The target was an ArsR family transcriptional regulator from Pseudomonadota: MMRIQETFRALADPTRREILMHLSRREMTIGEVTDKFEITRAAVKKHLNILEEGQLISVHVQGRERINRLEAQGLSAVSDWIGYFDQFWDQRLDALKNAVEDAENAKRKSIKGKV

The starting design was a 63-residue minibinder: ENFEDYMTPEEKRMVRRMQDMIEAVKKSGMSPSTKRREISELKLVLDIYLVVLKIRYELEEKQ

Predicted complex (target, then binder):
Amino acid sequence: MMRIQETFRALADPTRREILMHLSRREMTIGEVTDKFEITRAAVKKHLNILEEGQLISVHVQGRERINRLEAQGLSAVSDWIGYFDQFWDQRLDALKNAVEDAENAKRKSIKGKV
Amino acid sequence: ENFEDYMTPEEKRMVRRMQDMIEAVKKSGMSPSTKRREISELKLVLDIYLVVLKIRYELEEKQ
């Protein structure tokens, strides 16, 4: 629960979402991730740290290599959280639709009043 | 891409709901600045949801 905020923070950046898409296909070193982008290795390292804090990746050491691997735990938490609000989304949509309809009806009455 | 084929009916409904919300805001009487903020926030949530669903599909396909 408390870690969901860090997960959403990690997902808010489009570059970090793209990194996750690469990692969904295979695990990668920081060098391999860096090769996919037009940013510095230091910038990639900061992105990977934020992703790890959000529980979206883990790092494991194999010899001298640090290998980044995608973690399903954080992804499940986000999808569950969004799905939890299913009925509240319906209520908000209905309220917006009613407000649009009320505004359109008031506009039509104003136009008829000028004729 | 056809990752929509891999979403559950409930997930498709949630995506449609977020899209409908964006359109309702566009049609509303809100100020232009309020519309931009509301649409930006809804699009961010939608983009996050879609990326999460696509990644879960790719991970499940590997198993």

The site was largely helical. On the target, L11, L20, M21, L70 and L75 offered a nonpolar surface, while a stretch running through I82, W89, L93 and L96 mixed nonpolar side chains with the charged D86, D90 and R92. The binder met it with two helices joined by a loop. Every structure and effect on binding described here was predicted by computer, not measured. Each design was built on the best so far, the incumbent, and compared with it.

The first design made M30L in the binder's loop, where methionine grazed target L96. The predicted hold on the target remained about as it was. Leucine found no steady partner, suggesting that the position contributed little in this setting, and the starting design stayed the incumbent.

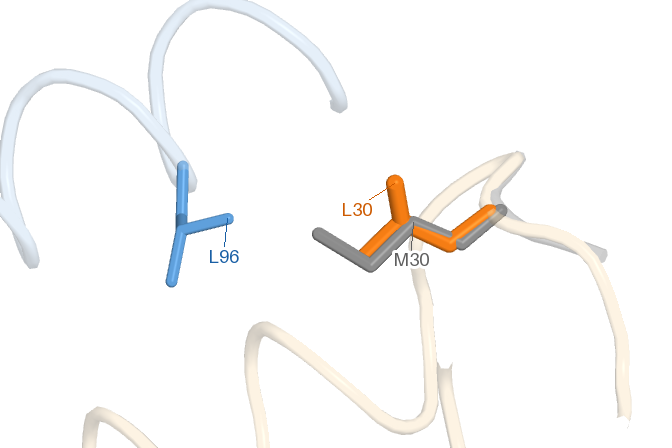
M30L is shown near target L96, with the old side chain gray, the new one orange and target residues blue. In every panel, a dashed line is a polar contact in that particular model; some don't hold up in repeat predictions, and the text doesn't count them.

Y49R replaced a tyrosine in helix 2 that rested against target I82. There was reason to expect stronger binding, and this became the incumbent. Arginine kept the I82 contact and added a salt bridge to target D86, probably benefiting from a nonpolar stem that ends in a positive charge. Binder R17 meanwhile left D86 and gained contacts with target L93 and the backbone of D90.

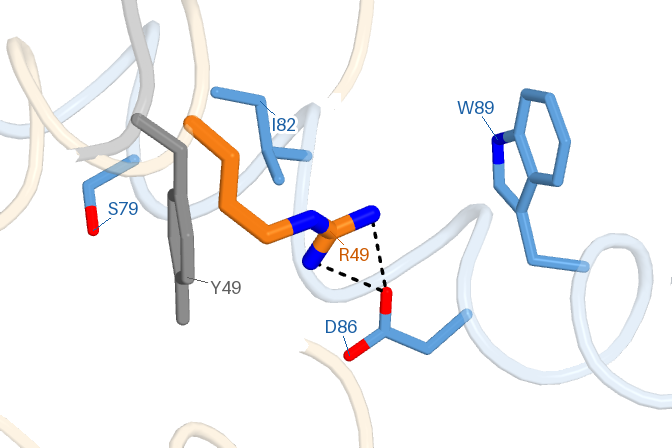
Y49R is shown with target S79, I82, D86 and W89.

R49H/V52Q changed that arginine and a valine lying against target V78 and S79. The pair compromised predicted affinity and was dropped. Q52 hydrogen-bonded to S79, but H49 only brushed I82 and D86. Histidine is shorter and mostly uncharged, so the lost salt bridge was a plausible cause, though a polar residue at 52 may also have cost something.

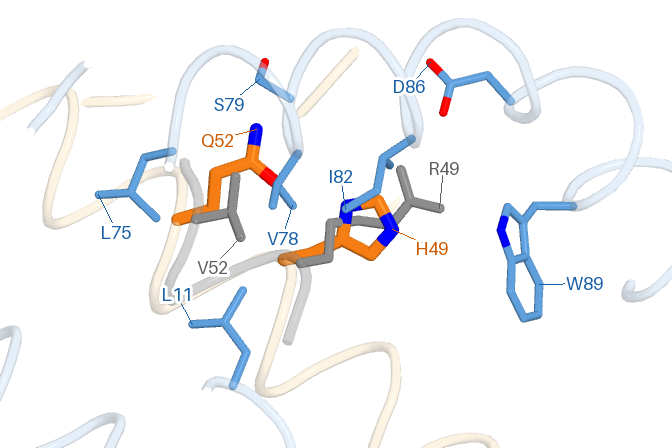
R49H/V52Q is shown with target V78, S79, I82 and D86.

In M30L/R49K/I55M, the old M30 now lay against target A99 and V100, R49 engaged I82 and D86, and I55 in helix 2 met L20 and L75. The modelled hold tightened, and all three mutations were carried forward. L30 contacted target A99 and A103, K49 kept the D86 salt bridge, and M55 added L70. Fuller nonpolar packing may have helped, but no single mutation could be credited.

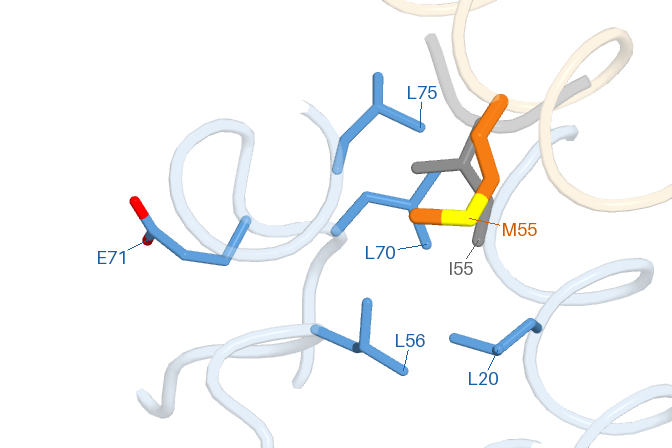
I55M is shown with target L20, L70 and L75.

R17Y/V52L altered binder R17, which reached from helix 1 to target D90, L93 and D94, and V52, which touched L75, S79 and I82. Binding was expected to be far weaker, and the design was discarded. The binder could not be placed reliably, so its new contacts were unknown. Tyrosine cannot replace arginine's salt bridges, and leucine might have crowded its site.

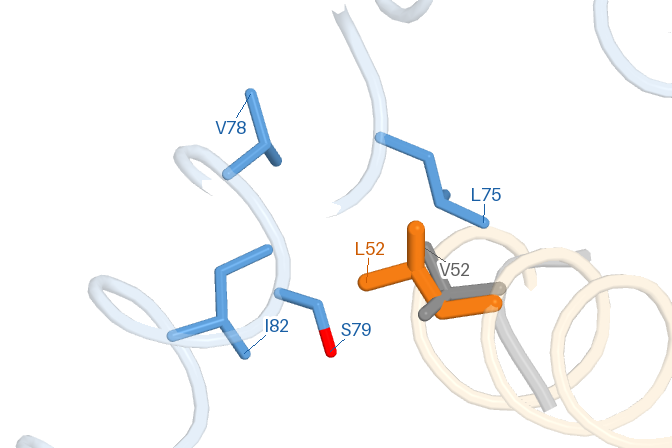
V52L is shown with target L75, V78, S79 and I82.

V25N/E38V/L59A involved a helix 1 valine against target L96, a helix 2 glutamate meeting R92 and L96, and a leucine against L70 and A72. These mutations severely compromised predicted affinity and were not kept. Again no dependable binding arrangement emerged. Reduced nonpolar surface at 25 and 59 and a lost charge at 38 were all possible causes.

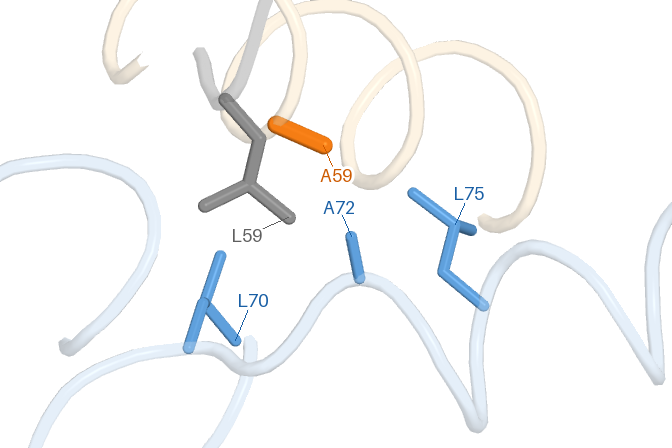
L59A is shown with target L70, A72 and L75.

M18F/K54S/L59M changed residues that touched, respectively, target W89, target M21 and S24, and target L70 and A72. The computed hold was looser, and the incumbent stood. F18 added L93, S54 lost S24, and M59 kept the same partners. These modest shifts did not clearly explain the decline.

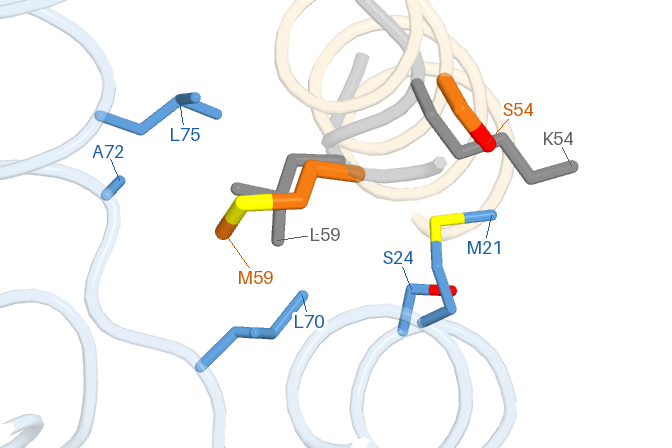
K54S/L59M is shown with target M21, S24, L70 and A72.

R13E/E41I/M55F replaced binder R13, paired with target D90, binder E41, paired with target R92, and M55, set among target L20, L70 and L75. There was reason to expect much weaker binding, and the design was set aside. Both salt bridges disappeared, and F55 lost L20. A negative charge near D90 or a rigid ring at 55 could each have added to the damage.

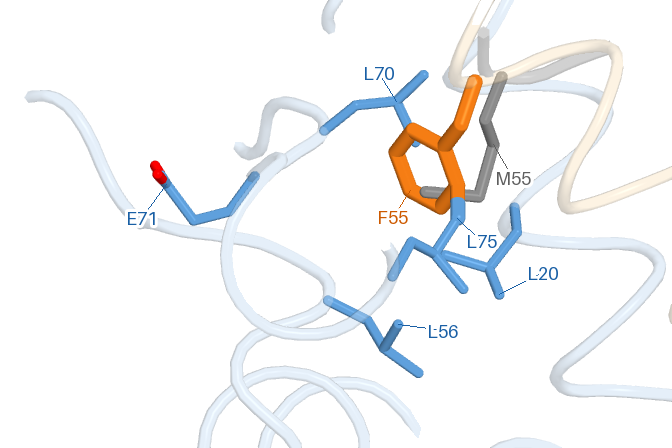
M55F is shown with target L20, L70 and L75.

G29P substituted a loop glycine that lightly touched target A103. The mutation left predicted affinity essentially unchanged and was not adopted. Proline contacted target A103, E104 and K107, so extra contact at this edge did not by itself bring a gain.

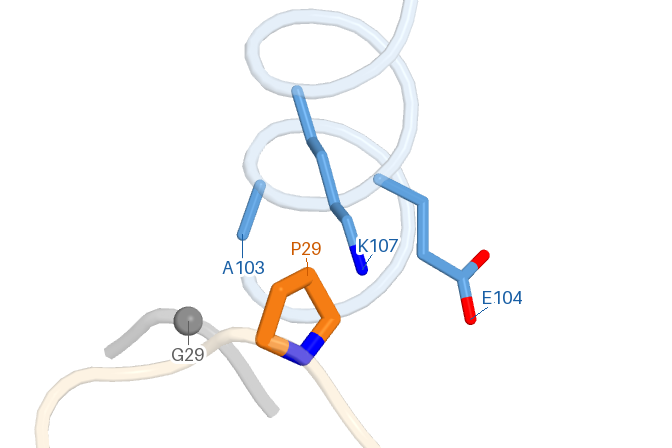
G29P is shown with target A103, E104 and K107.

In V25L/L42V/V51D, V25 had rested on target L96, L42 had skimmed W89, L93 and L96, and V51 had lain against the target's R17, L20 and M21. The predicted hold grew tighter, making this the incumbent. L25 only grazed target V100, V42 settled against W89, and D51 formed a salt bridge with target R17, which binder D47 relinquished. Aspartate may have been better placed at 51 to meet that arginine, although its effect was not isolated.

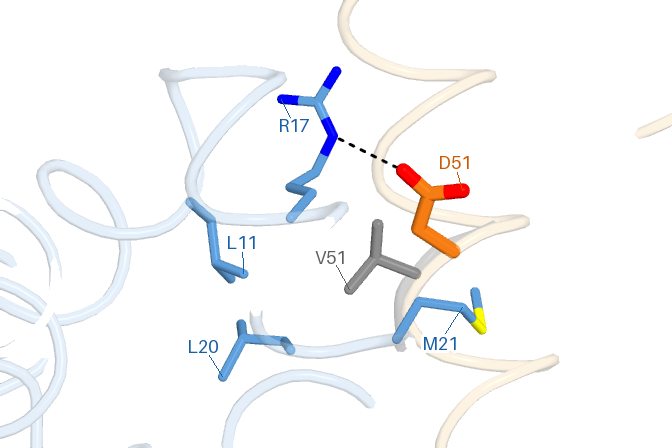
V51D is shown with the target's L11, R17, L20 and M21.

R17E reversed the charge of the binder arginine that bridged to target D90 and D94, hydrogen-bonded to the D90 backbone and leaned on L93. Weaker binding was expected, and the mutation was rejected. Glutamate lost those interactions and put a negative charge beside D90. Together with the earlier design containing R17Y, this suggested that the acidic patch favored a positive partner.

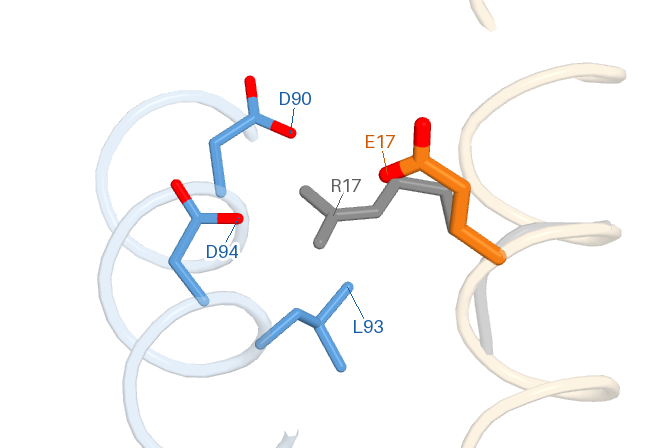
Binder R17E is shown with target D90, L93 and D94.

E38V, now on its own, replaced the glutamate that paired with target R92 and touched L96. It spared predicted affinity, and the incumbent was retained. Valine kept only the L96 contact. The salt bridge appeared dispensable, perhaps because binder E41 also served R92, which pointed suspicion toward the other mutations in V25N/E38V/L59A.

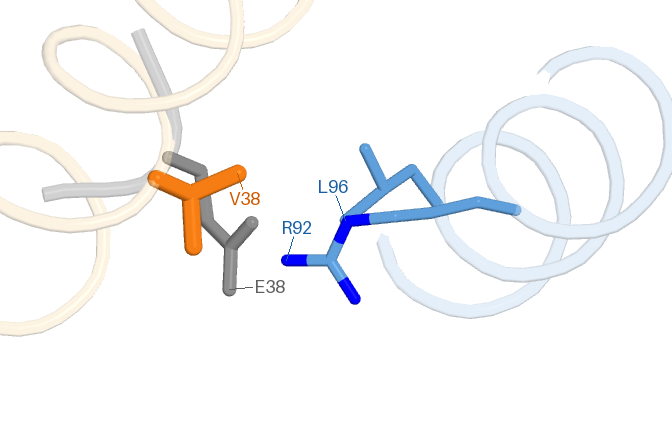
E38V is shown with target R92 and L96.

G29A/M55I changed the glycine near target A103 and the methionine spread across the target's R17, L20, M21, S24 and L75. The modelled hold was tighter, and both mutations were kept. A29 contacted target A103 and K107, while the restored I55 sat among L20, M21, L70 and L75. Isoleucine may have fitted better now that its neighbor at 51 had changed, or alanine may have steadied the loop.

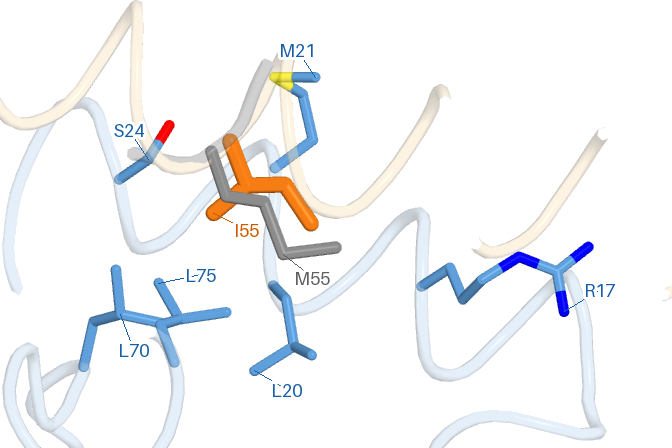
M55I is shown with the target's R17, L20, M21, S24, L70 and L75.

I55T replaced that isoleucine in the cluster of target L20, M21, L70 and L75. There was reason to expect far weaker binding, so isoleucine stayed. Threonine still touched the three leucines but lost M21, and binder I48 lost target L11. Threonine is also branched but is smaller and carries a hydroxyl, so it probably underfilled the site and buried a polar group.

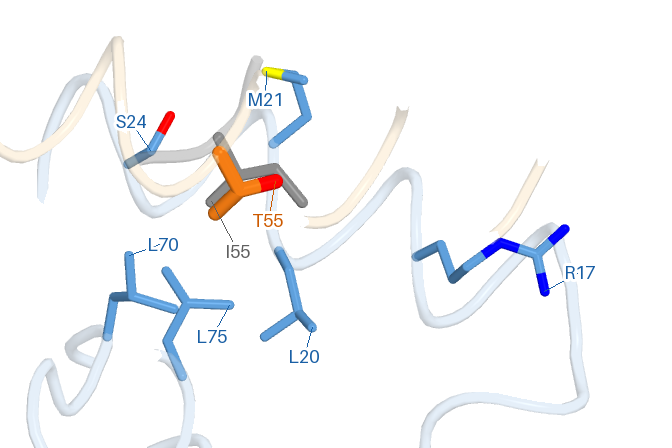
I55T is shown with the target's L20, M21, L70 and L75.

E10T/V42A/E58Q altered a helix 1 glutamate close to the like charges of target D86 and D90, the valine against W89, and a helix 2 glutamate against target M21. The combination sharply compromised predicted affinity and was abandoned. T10 and A42 made no steady contacts, Q58 moved to target S24, and binder R56 lost target L75 and S79. Any relief from repulsion was apparently outweighed, possibly by lost packing.

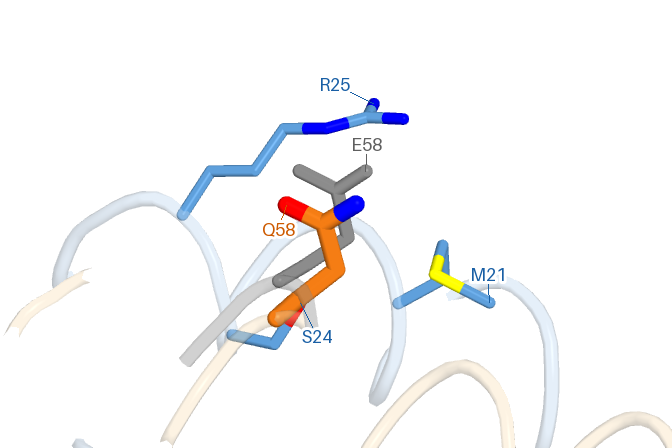
E58Q is shown with the target's M21, S24 and R25.

In E41A/D51E/K62V, E41 had paired with target R92, D51 had paired with target R17, and K62, near the binder's end, had lain along target R25. The computed hold was much looser, and nothing was carried forward. A41 only skimmed target W89, E51 contacted target M21 instead of R17, and V62 lost touch. The missing salt bridges were a likely cause: even with its charge preserved, the longer acid at 51 did not keep the pairing.

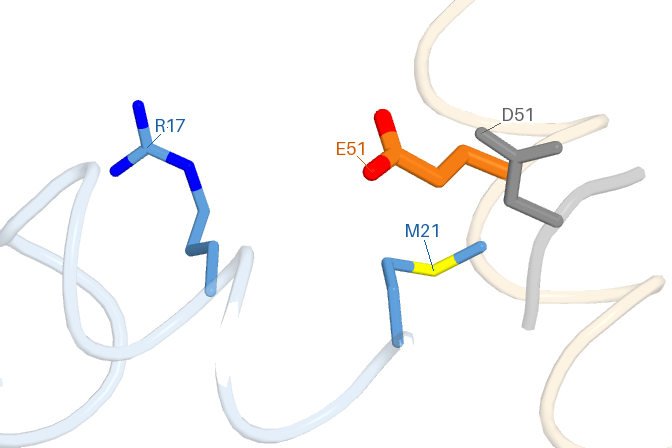
D51E is shown with the target's R17 and M21.

M21E/I48F/K62A changed binder M21, lying along target L93, L96 and K97, binder I48, against target L11 and R17, and K62, beside target R25. Much weaker binding was expected, and the incumbent remained. E21 kept its neighbors and hydrogen-bonded to the K97 backbone, F48 added target I82, and A62 lost contact. Despite the added contacts, a charge among leucines or a bulky ring at 48 may have been costly.

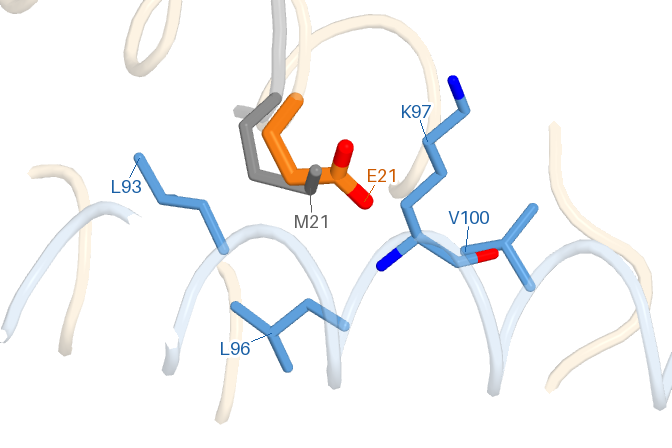
Binder M21E is shown with target L93, L96, K97 and V100.

K49R exchanged the lysine that touched target I82 and paired with D86. Predicted affinity was about the same, and lysine was retained. Arginine kept the salt bridge without the I82 contact, suggesting that a long, positive side chain mattered more than which one it was.

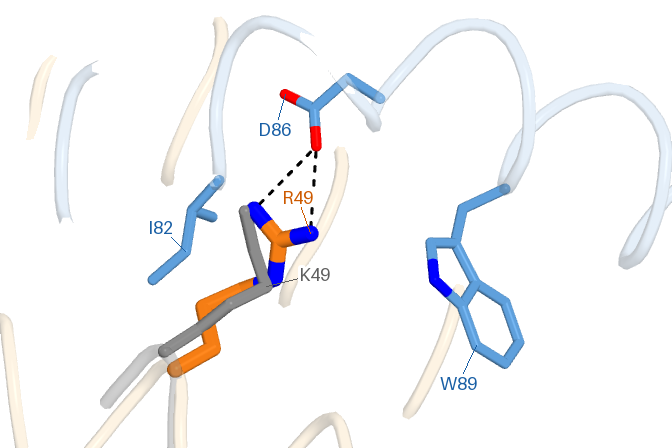
K49R is shown with target I82, D86 and W89.

The best design overall was the incumbent established by G29A/M55I. It differed from the start by V25L/G29A/M30L/L42V/Y49K/V51D, had a confidently modelled interface and was predicted to bind far better.

Its sequence was: ENFEDYMTPEEKRMVRRMQDMIEALKKSALSPSTKRREISEVKLVLDIKLDVLKIRYELEEKQ

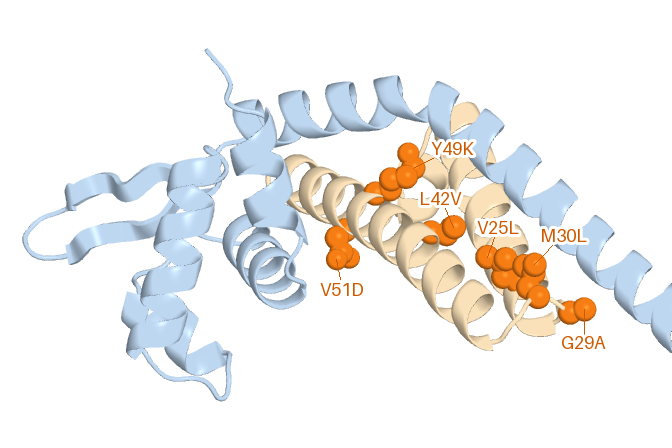
The final complex is shown with the target pale blue, the binder pale orange and side chains that differ from the start as orange spheres.

For this target, the predictions favored nonpolar packing flanked by matched charges. Single mutations gave the clearest guidance: isoleucine rather than threonine at binder position 55 for the target's L20, M21, L70 and L75, lysine or arginine at 49 for target D86, and arginine at 17 for target D90 and D94. Combined mutations more tentatively supported aspartate at 51 for target R17, arginine at 13 for D90, glutamate at 41 for R92, and nonpolar residues at 21, 42, 48, 52 and 59. Position 38 tolerated losing its charge, and positions 29 and 30 in the loop tolerated substitution. The predictions argued against acids facing the target's acidic patch and polar groups within its nonpolar clusters, and less firmly against bulky rings at 48 or 55.